Mutating an antibody Fv against a LuxR-related transcriptional regulator

The target is a LuxR C-terminal-related transcriptional regulator from the Rhizobium/Agrobacterium group, or possibly one domain of it.

Target sequence: MSSSYAQFLLSPPQQHEKLDVADEAIVQLLIEGATAKEIAETLSVSARTVEHRIERLKTRYGARNTVHLIAMLVTAHAEKMAEPKQG

Starting Fv, numbered sequentially along each chain: VH: QVQLQESGPGLVKPSETLSVTCTVSGGSISSSRQSWGWIRQPPGKGLEWIGSILSGKFAIYNPSLKSRVTISVDTSKNQFSLKLSSVTAADTAVYYCAREFKGTGPYGGSYDASAFAHWGQGTLVTVSS VL: DIQMTQSPSTLSASVGDSVTITCRASQSVYDDLAWYQQKPGKAPKLLIYKASNLYSGVPSRFSGSGSGTEFTLTISSLQPDDFATYYCQQNEDFTATFGQGTKLEIK

In silico complex, binder last:
Amino acid sequence: MSSSYAQFLLSPPQQHEKLDVADEAIVQLLIEGATAKEIAETLSVSARTVEHRIERLKTRYGARNTVHLIAMLVTAHAEKMAEPKQG
Amino acid sequence: QVQLQESGPGLVKPSETLSVTCTVSGGSISSSRQSWGWIRQPPGKGLEWIGSILSGKFAIYNPSLKSRVTISVDTSKNQFSLKLSSVTAADTAVYYCAREFKGTGPYGGSYDASAFAHWGQGTLVTVSS
Amino acid sequence: DIQMTQSPSTLSASVGDSVTITCRASQSVYDDLAWYQQKPGKAPKLLIYKASNLYSGVPSRFSGSGSGTEFTLTISSLQPDDFATYYCQQNEDFTATFGQGTKLEIK
Repeated sequence: MSSSYAQFLLSPPQQHEKLDVADEAIVQLLIEGATAKEIAETLSVSARTVEHRIERLKTRYGARNTVHLIAMLVTAHAEKMAEPKQG
Repeated sequence: QVQLQESGPGLVKPSETLSVTCTVSGGSISSSRQSWGWIRQPPGKGLEWIGSILSGKFAIYNPSLKSRVTISVDTSKNQFSLKLSSVTAADTAVYYCAREFKGTGPYGGSYDASAFAHWGQGTLVTVSS
Repeated sequence: DIQMTQSPSTLSASVGDSVTITCRASQSVYDDLAWYQQKPGKAPKLLIYKASNLYSGVPSRFSGSGSGTEFTLTISSLQPDDFATYYCQQNEDFTATFGQGTKLEIK
């Protein structure tokens, strides 16, 4: 485990708050590689709605752009999936 | 005109899985611009949204029920179904399926003004020993 | 999660009266608010979508207003058919949260 991941995960408490249903859906689709237009089509909402929520997510995570946000989200997701499992 | 009809078991024992199916006619369940929902109403109480399937493929759920609920689609039968696991007496309700109406918003697109305009008649499911 | 609170819970009125029902959201839902009418043993019927737009076939004595966190449904010149339960519902966060309902009873 890289120490840079641990430092990133120890950022301010808002990183531990649950996303609302809309942001959770958008994050799931961003991690799967969907564009904002594809997300809007899949979720049956306007592209403007999707873009507005992505901008809010970029602010929340301190991302410079959408590519940076996706990289942050993929890294956090991969670390969560790599957590030890016990029977 | 879109028509929806629920079918369900009537009676389910506690701890088992409740299953209700909505059959759609007059439209395709798999349409990429249509969203379909499950709403329930305990006798004498208010409406509670359970979840929806968006564009025939993306499910979203009420956070309070998410751990127990699955919504699925059978395109060959033009149906979508609700499964609710580990039921208790609190899950006794009339179960409705519904289709979202997509109005036109000021910035375009039928996706911005969502509400449930087409409802089934509802089916009562009672959870009892 | 967004909470929707309706007031009053029960309202008594006479045919010919005008009544107002209020719905409050725990956070801004912009104009993503719908109103429904429900009679006993029947499915809800959509009345108003996007806070103020009258759904097709709904009489013009029904009107909706508001934005953000506070919304109203007004029914002018009540008819016998209007005595029912009314629900608001938001969908700003892609969920469909209903208010607890307002029962409109004949006085």

All structures and effects on binding here are a prediction model's presumably sensible guesses, and none has been measured.

Round 1. Q: What happens on mutating heavy arginine 33 to serine in CDR-H1 and heavy serine 55 to threonine in CDR-H2? A: Predicted binding is weaker than for the starting design, which remains the baseline. Heavy Arg33 only grazes target Glu41 and Ser44, while heavy Ser55 hydrogen bonds to target Ser44 and the backbone of Glu41 and Thr42. The variant cannot be placed reliably. Threonine's extra methyl may crowd those bonds, but either mutation could be responsible.

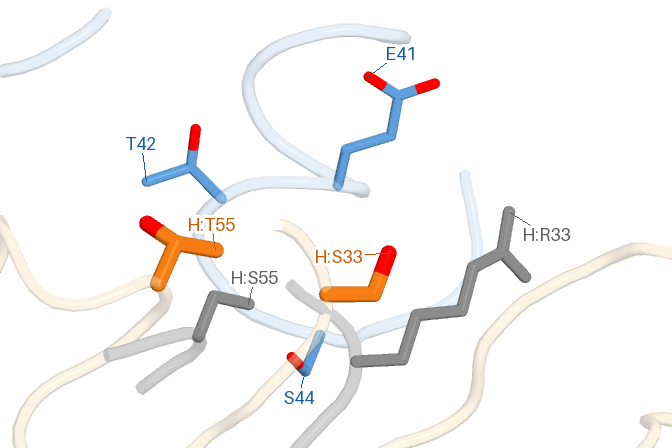
Heavy serine 55 to threonine and arginine 33 to serine near target Glu41, Thr42 and Ser44, with old side chains gray, new ones orange and target residues blue. In every panel, a dashed line is a polar contact in that particular model; the text goes by what most predictions agree on, which may be fewer bonds.

Round 2. Q: How does heavy tyrosine 111 to threonine, in CDR-H3, fare? A: It is predicted to be tolerated, scoring about level, and the baseline stays. The tyrosine rests against target Val45, whereas the shorter threonine makes no lasting contact, so that packing seems to contribute little.

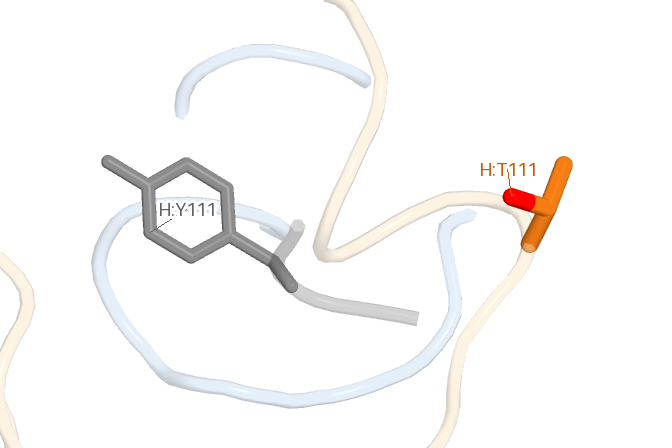
Heavy tyrosine 111 to threonine, with the old binder overlaid on the new pose and no target residue close enough to draw.

Round 3. Q: What about light aspartate 93 to serine, in CDR-L3? A: It scores far below the baseline. Light Asp93 shares a backbone-to-backbone hydrogen bond with target Ala22, and the variant's pose is uncertain. Serine has the same backbone groups, so this contact does not explain the drop.

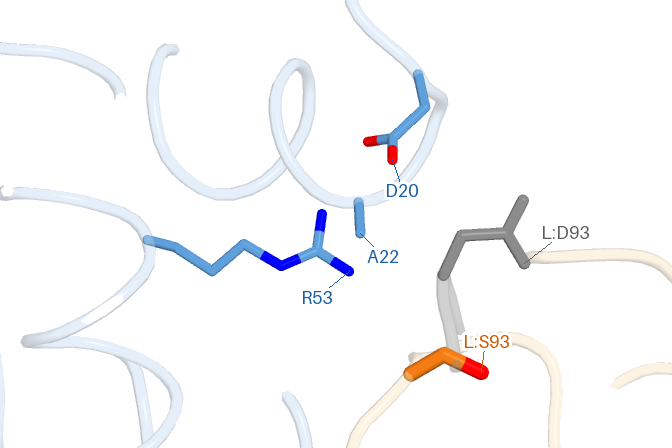
Light aspartate 93 to serine beside target Asp20, Ala22 and Arg53.

Round 4. Q: Next along that loop, what does light phenylalanine 94 to serine do? A: Predicted affinity is much lower. The ring sits among target Ala22, Leu43, Val45 and Thr49, a largely nonpolar patch. Serine yields no dependable pose, probably because it is too small and polar to cover this surface.

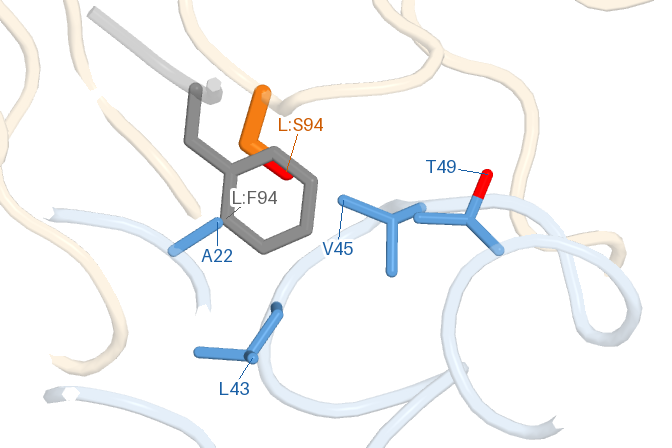
Light phenylalanine 94 to serine among target Ala22, Leu43, Val45 and Thr49.

Round 5. Q: And light phenylalanine 94 to asparagine? A: This is predicted to be severely damaging too, again with an uncertain pose. Asparagine is larger than serine but still polar, which suggests that the patch around target Leu43 and Val45 needs hydrophobic bulk.

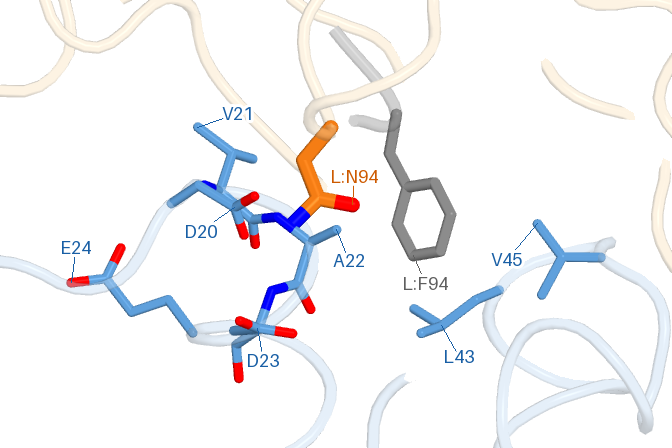
Light phenylalanine 94 to asparagine, overlaid on the earlier pose, with target residues including Ala22, Leu43 and Val45.

Round 6. Q: What follows from heavy lysine 102 to alanine, in CDR-H3? A: Predicted binding is far weaker. The lysine lies against target Ser44 and hydrogen bonds to its backbone. Alanine lacks both the reach and the amino group, which may be why no convincing complex emerges.

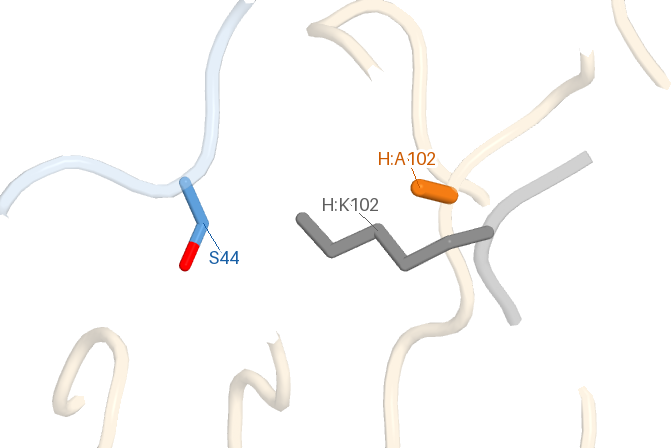
Heavy lysine 102 to alanine, overlaid on the earlier pose, beside target Ser44.

Round 7. Q: How do heavy serine 32 to aspartate in CDR-H1 and heavy aspartate 112 to tyrosine in CDR-H3 perform together? A: The pair scores below the baseline. Heavy Ser32 has no consistent target contact, but heavy Asp112 hydrogen bonds to both the side chain and backbone of target Ser46. A bulky ring plausibly disrupts that polar fit, although the new pose is unreliable and neither mutation is tested alone.

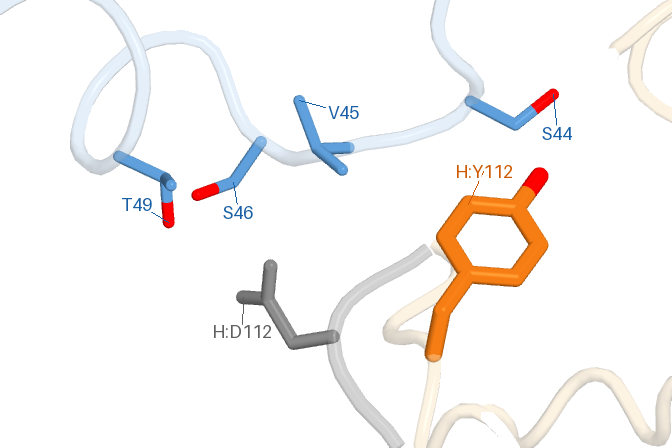
Heavy aspartate 112 to tyrosine, overlaid on the earlier pose, with target Ser44, Val45, Ser46 and Thr49.

Round 8. Q: In CDR-H2, what comes of heavy lysine 57 to histidine with heavy phenylalanine 58 to isoleucine? A: Predicted affinity is far lower. Heavy Lys57 merely brushes target Thr42, while heavy Phe58 spreads across target Ala25, Gln28, Leu29, Thr42 and Leu43, all in helices. The variant has no clear placement. Isoleucine is hydrophobic but may lack the ring's breadth, and the histidine could also contribute.

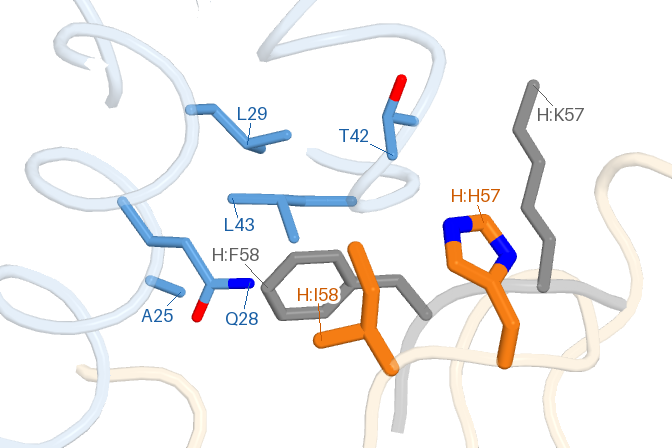
Heavy phenylalanine 58 to isoleucine and lysine 57 to histidine, with target Ala25, Gln28, Leu29, Thr42 and Leu43.

Round 9. Q: What if heavy serine 32 to threonine accompanies heavy phenylalanine 58 to asparagine? A: The combination scores far below the baseline and gives no trustworthy pose. Since heavy Ser32 does not steadily touch the target, replacing the well-packed ring with a polar amide is the likelier cause.

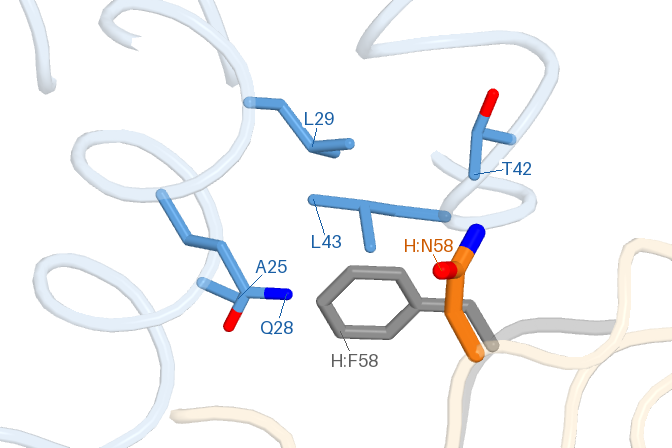
Heavy phenylalanine 58 to asparagine, overlaid on the earlier pose, with target Ala25, Gln28, Leu29, Thr42 and Leu43.

Round 10. Q: What does heavy phenylalanine 58 to asparagine do alone? A: Predicted binding is again much weaker, and the pose is unresolved. This mutation is thus sufficient for a large loss, presumably because a small amide is a poor partner for target Ala25, Leu29 and Leu43.

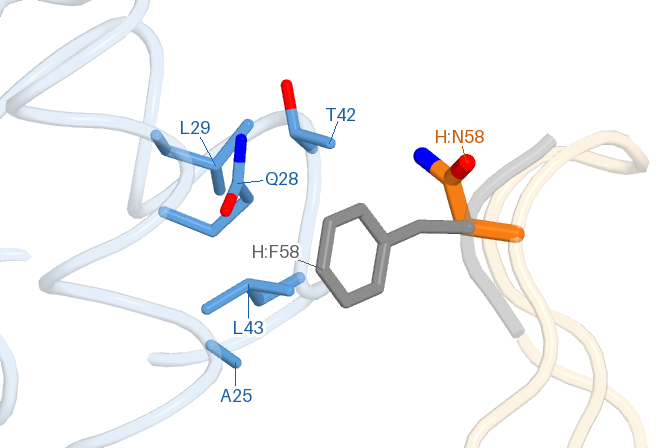
Heavy phenylalanine 58 to asparagine beside target Ala25, Gln28, Leu29, Thr42 and Leu43.

Round 11. Q: How does heavy glutamate 100 to methionine, in CDR-H3, fare? A: It is predicted to be advantageous and becomes the baseline. Glutamate makes no lasting target contact, whereas methionine settles against target Ser44, and the pose shifts. Heavy Arg33, Phe58 and Ile60 gain packing against target Glu41, Val21 and Ala22, respectively. Heavy Phe58 leaves target Gln28 and Leu29, and heavy Ser55 loses its hydrogen bond to the target Glu41 backbone. A neutral, flexible side chain may be easier to bury here than a charged one, though the gain could also come from the wider rearrangement.

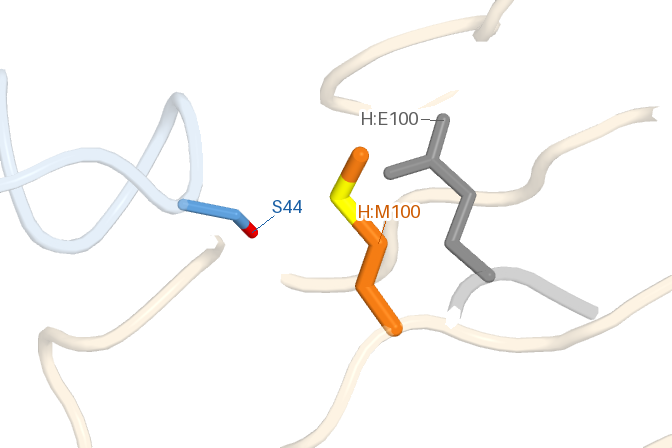
Heavy glutamate 100 to methionine beside target Ser44.

Round 12. Q: What results from heavy arginine 33 to lysine with heavy phenylalanine 58 to tryptophan? A: Predicted affinity is higher, and both mutations join heavy Met100 in the baseline. Lysine preserves arginine's packing and salt bridge with target Glu41. Tryptophan keeps target Val21, Ala25 and Leu43 covered and also reaches Leu29. Elsewhere, heavy Ser55 gains a hydrogen bond to the target Thr42 backbone, light Asp93 gains a salt bridge to target Arg56, and heavy Lys102 loses a hydrogen bond to the target Glu41 backbone. The broader ring plausibly fills the hydrophobic surface better, but its effect cannot be separated from the lysine's.

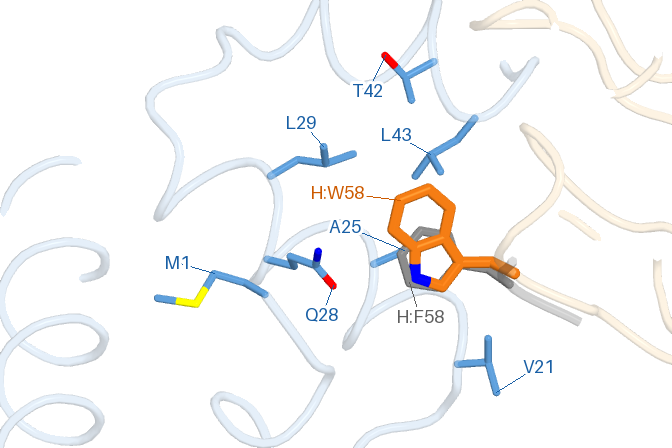
Heavy phenylalanine 58 to tryptophan, with target residues including Val21, Ala25, Leu29 and Leu43.

Round 13. Q: What about light tyrosine 30 to phenylalanine in CDR-L1, together with light phenylalanine 94 to tyrosine? A: The pair scores far below the baseline. Light residue 30 stays against target Arg48 but loses His52. Light residue 94 retains target Ala22, Leu43, Val45, Thr49 and Arg53 but loses Ile26. The salt bridge from light Asp93 to target Arg56 disappears, while heavy Lys102 regains its bond to target Glu41. A hydroxyl may be costly in the nonpolar patch, though removing one from light Tyr30 could matter too.

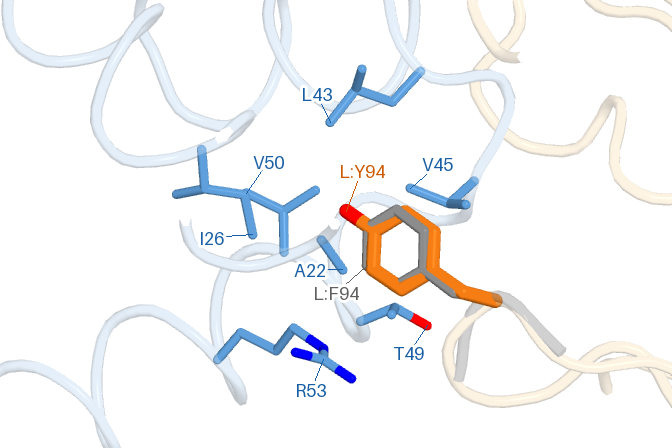
Light phenylalanine 94 to tyrosine, with target residues including Ala22, Ile26, Leu43 and Val45.

Round 14. Q: How do heavy tryptophan 58 to leucine and, in CDR-H3, heavy alanine 113 to leucine perform? A: Together they are predicted to be very damaging, leaving the pose in doubt. Leucine probably cannot span target Val21, Ala25, Leu29 and Leu43 as tryptophan does. Heavy Ala113 has no regular target contact, but extra bulk there might disturb its loop.

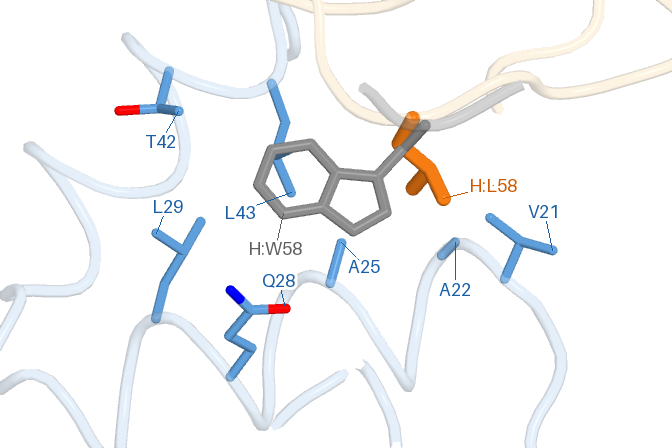
Heavy tryptophan 58 to leucine, overlaid on the earlier pose, with target residues including Val21, Ala25, Leu29 and Leu43.

Round 15. Q: What is the effect of heavy isoleucine 60 to phenylalanine, in CDR-H2? A: Predicted binding is weaker. Both side chains lie against target Val21 and Ala22, so the local contacts offer no explanation. Light Asp93 again loses target Arg56 as heavy Lys102 bonds to the target Glu41 backbone, hinting that the ring nudges the wider interface.

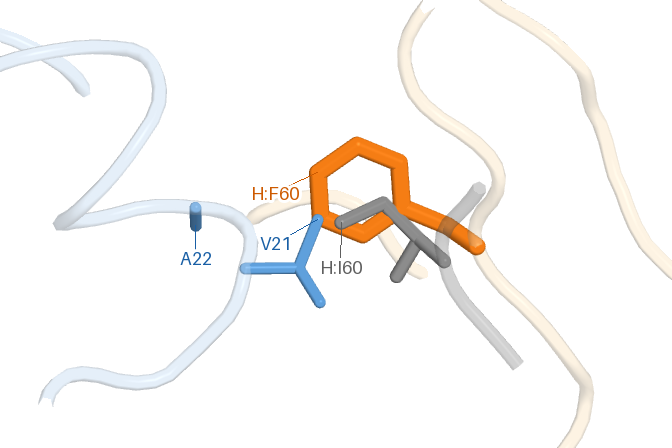
Heavy isoleucine 60 to phenylalanine beside target Val21 and Ala22.

Round 16. Q: What does heavy glycine 108 to lysine do in CDR-H3? A: Predicted affinity is essentially unchanged, and the baseline is kept. Neither residue engages the target steadily, so the added length and charge probably stay clear of the interface.

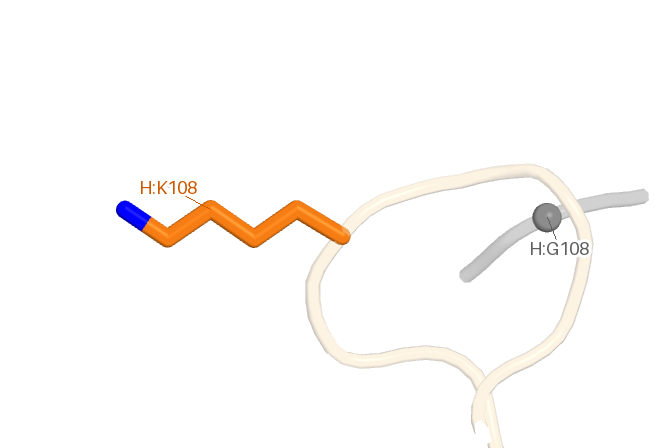
Heavy glycine 108 to lysine, with the old binder overlaid on the new pose and no target residue close enough to draw.

Round 17. Q: And heavy tyrosine 111 to arginine? A: It scores about level with the baseline and is not carried forward. The tyrosine now leans on target Glu41, and arginine does likewise without adding a salt bridge. As in round 2, this position appears permissive.

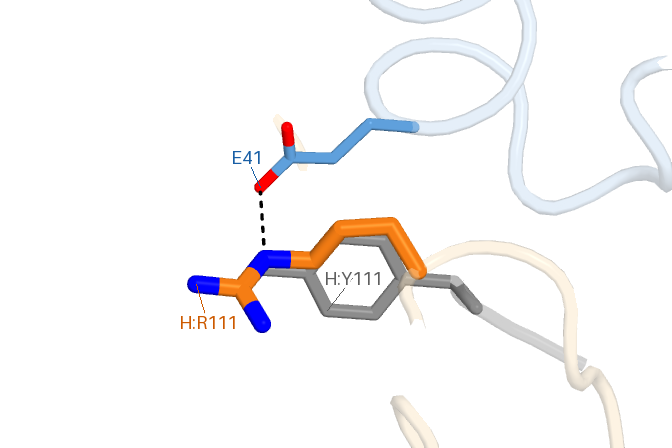
Heavy tyrosine 111 to arginine beside target Glu41.

Round 18. Q: What happens with light aspartate 32 to tyrosine, in CDR-L1? A: Predicted affinity is lower. The aspartate's salt bridge to target Arg48 gives way to a hydrogen bond with it and packing against target Ser46 and Arg48. Salt bridges from light Asp31 to target Arg48 and from light Asp93 to target Arg56 also vanish. Light Lys50 no longer sits near the like-charged target Arg48, and heavy Lys102 regains its bond to target Glu41, but the lost charge pairs seem to outweigh these changes.

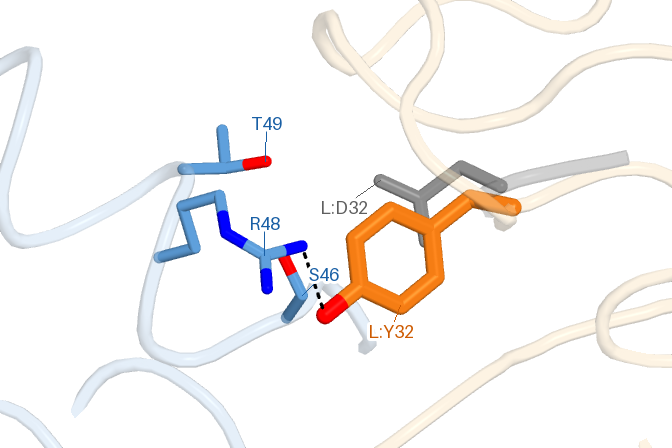
Light aspartate 32 to tyrosine beside target Ser46, Arg48 and Thr49.

The best design overall comes from round 12, carrying heavy arginine 33 to lysine, heavy phenylalanine 58 to tryptophan and heavy glutamate 100 to methionine. It scores far above the start, and its interface is predicted with moderate confidence.

Final Fv: VH: QVQLQESGPGLVKPSETLSVTCTVSGGSISSSKQSWGWIRQPPGKGLEWIGSILSGKWAIYNPSLKSRVTISVDTSKNQFSLKLSSVTAADTAVYYCARMFKGTGPYGGSYDASAFAHWGQGTLVTVSS VL: DIQMTQSPSTLSASVGDSVTITCRASQSVYDDLAWYQQKPGKAPKLLIYKASNLYSGVPSRFSGSGSGTEFTLTISSLQPDDFATYYCQQNEDFTATFGQGTKLEIK

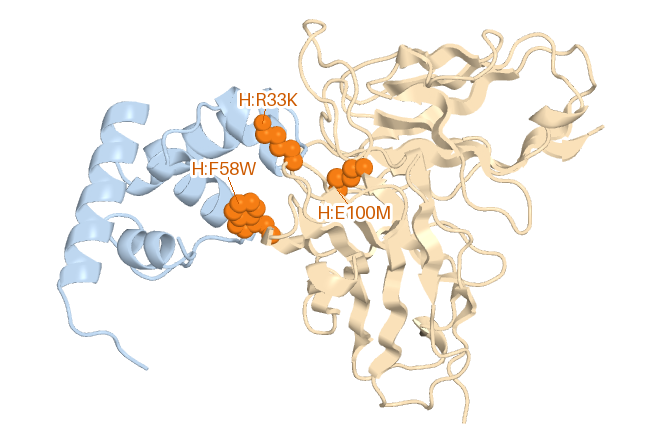
The whole final complex, with the target pale blue, the binder pale orange and side chains that differ from the start as orange spheres.

The predictions favor two aromatic anchors on the hydrophobic surface around target Leu43: a broad ring at heavy 58, tryptophan in the best design, and phenylalanine at light 94. They also prefer isoleucine to phenylalanine at heavy 60, and methionine to glutamate at heavy 100.

Around this core, they favor complementary charges, with light Asp31 and Asp32 facing target Arg48, light Asp93 facing target Arg53 and Arg56, and heavy Lys33 facing target Glu41. Small polar residues, heavy Ser35, Ser55 and Ser114, supply hydrogen bonds at target Thr42 and Ser44. Heavy 108 and 111 tolerate the replacements tried.

The predictions discourage smaller or polar side chains at either anchor, and trading away the aspartates at light 32 and 93. Tyrosine at light 94 and aliphatic residues at heavy 58 are suspect, though tested only in pairs. Replacing heavy Lys102, and possibly heavy Asp112, also looks costly in the starting pose, even though neither is among the final design's main contacts.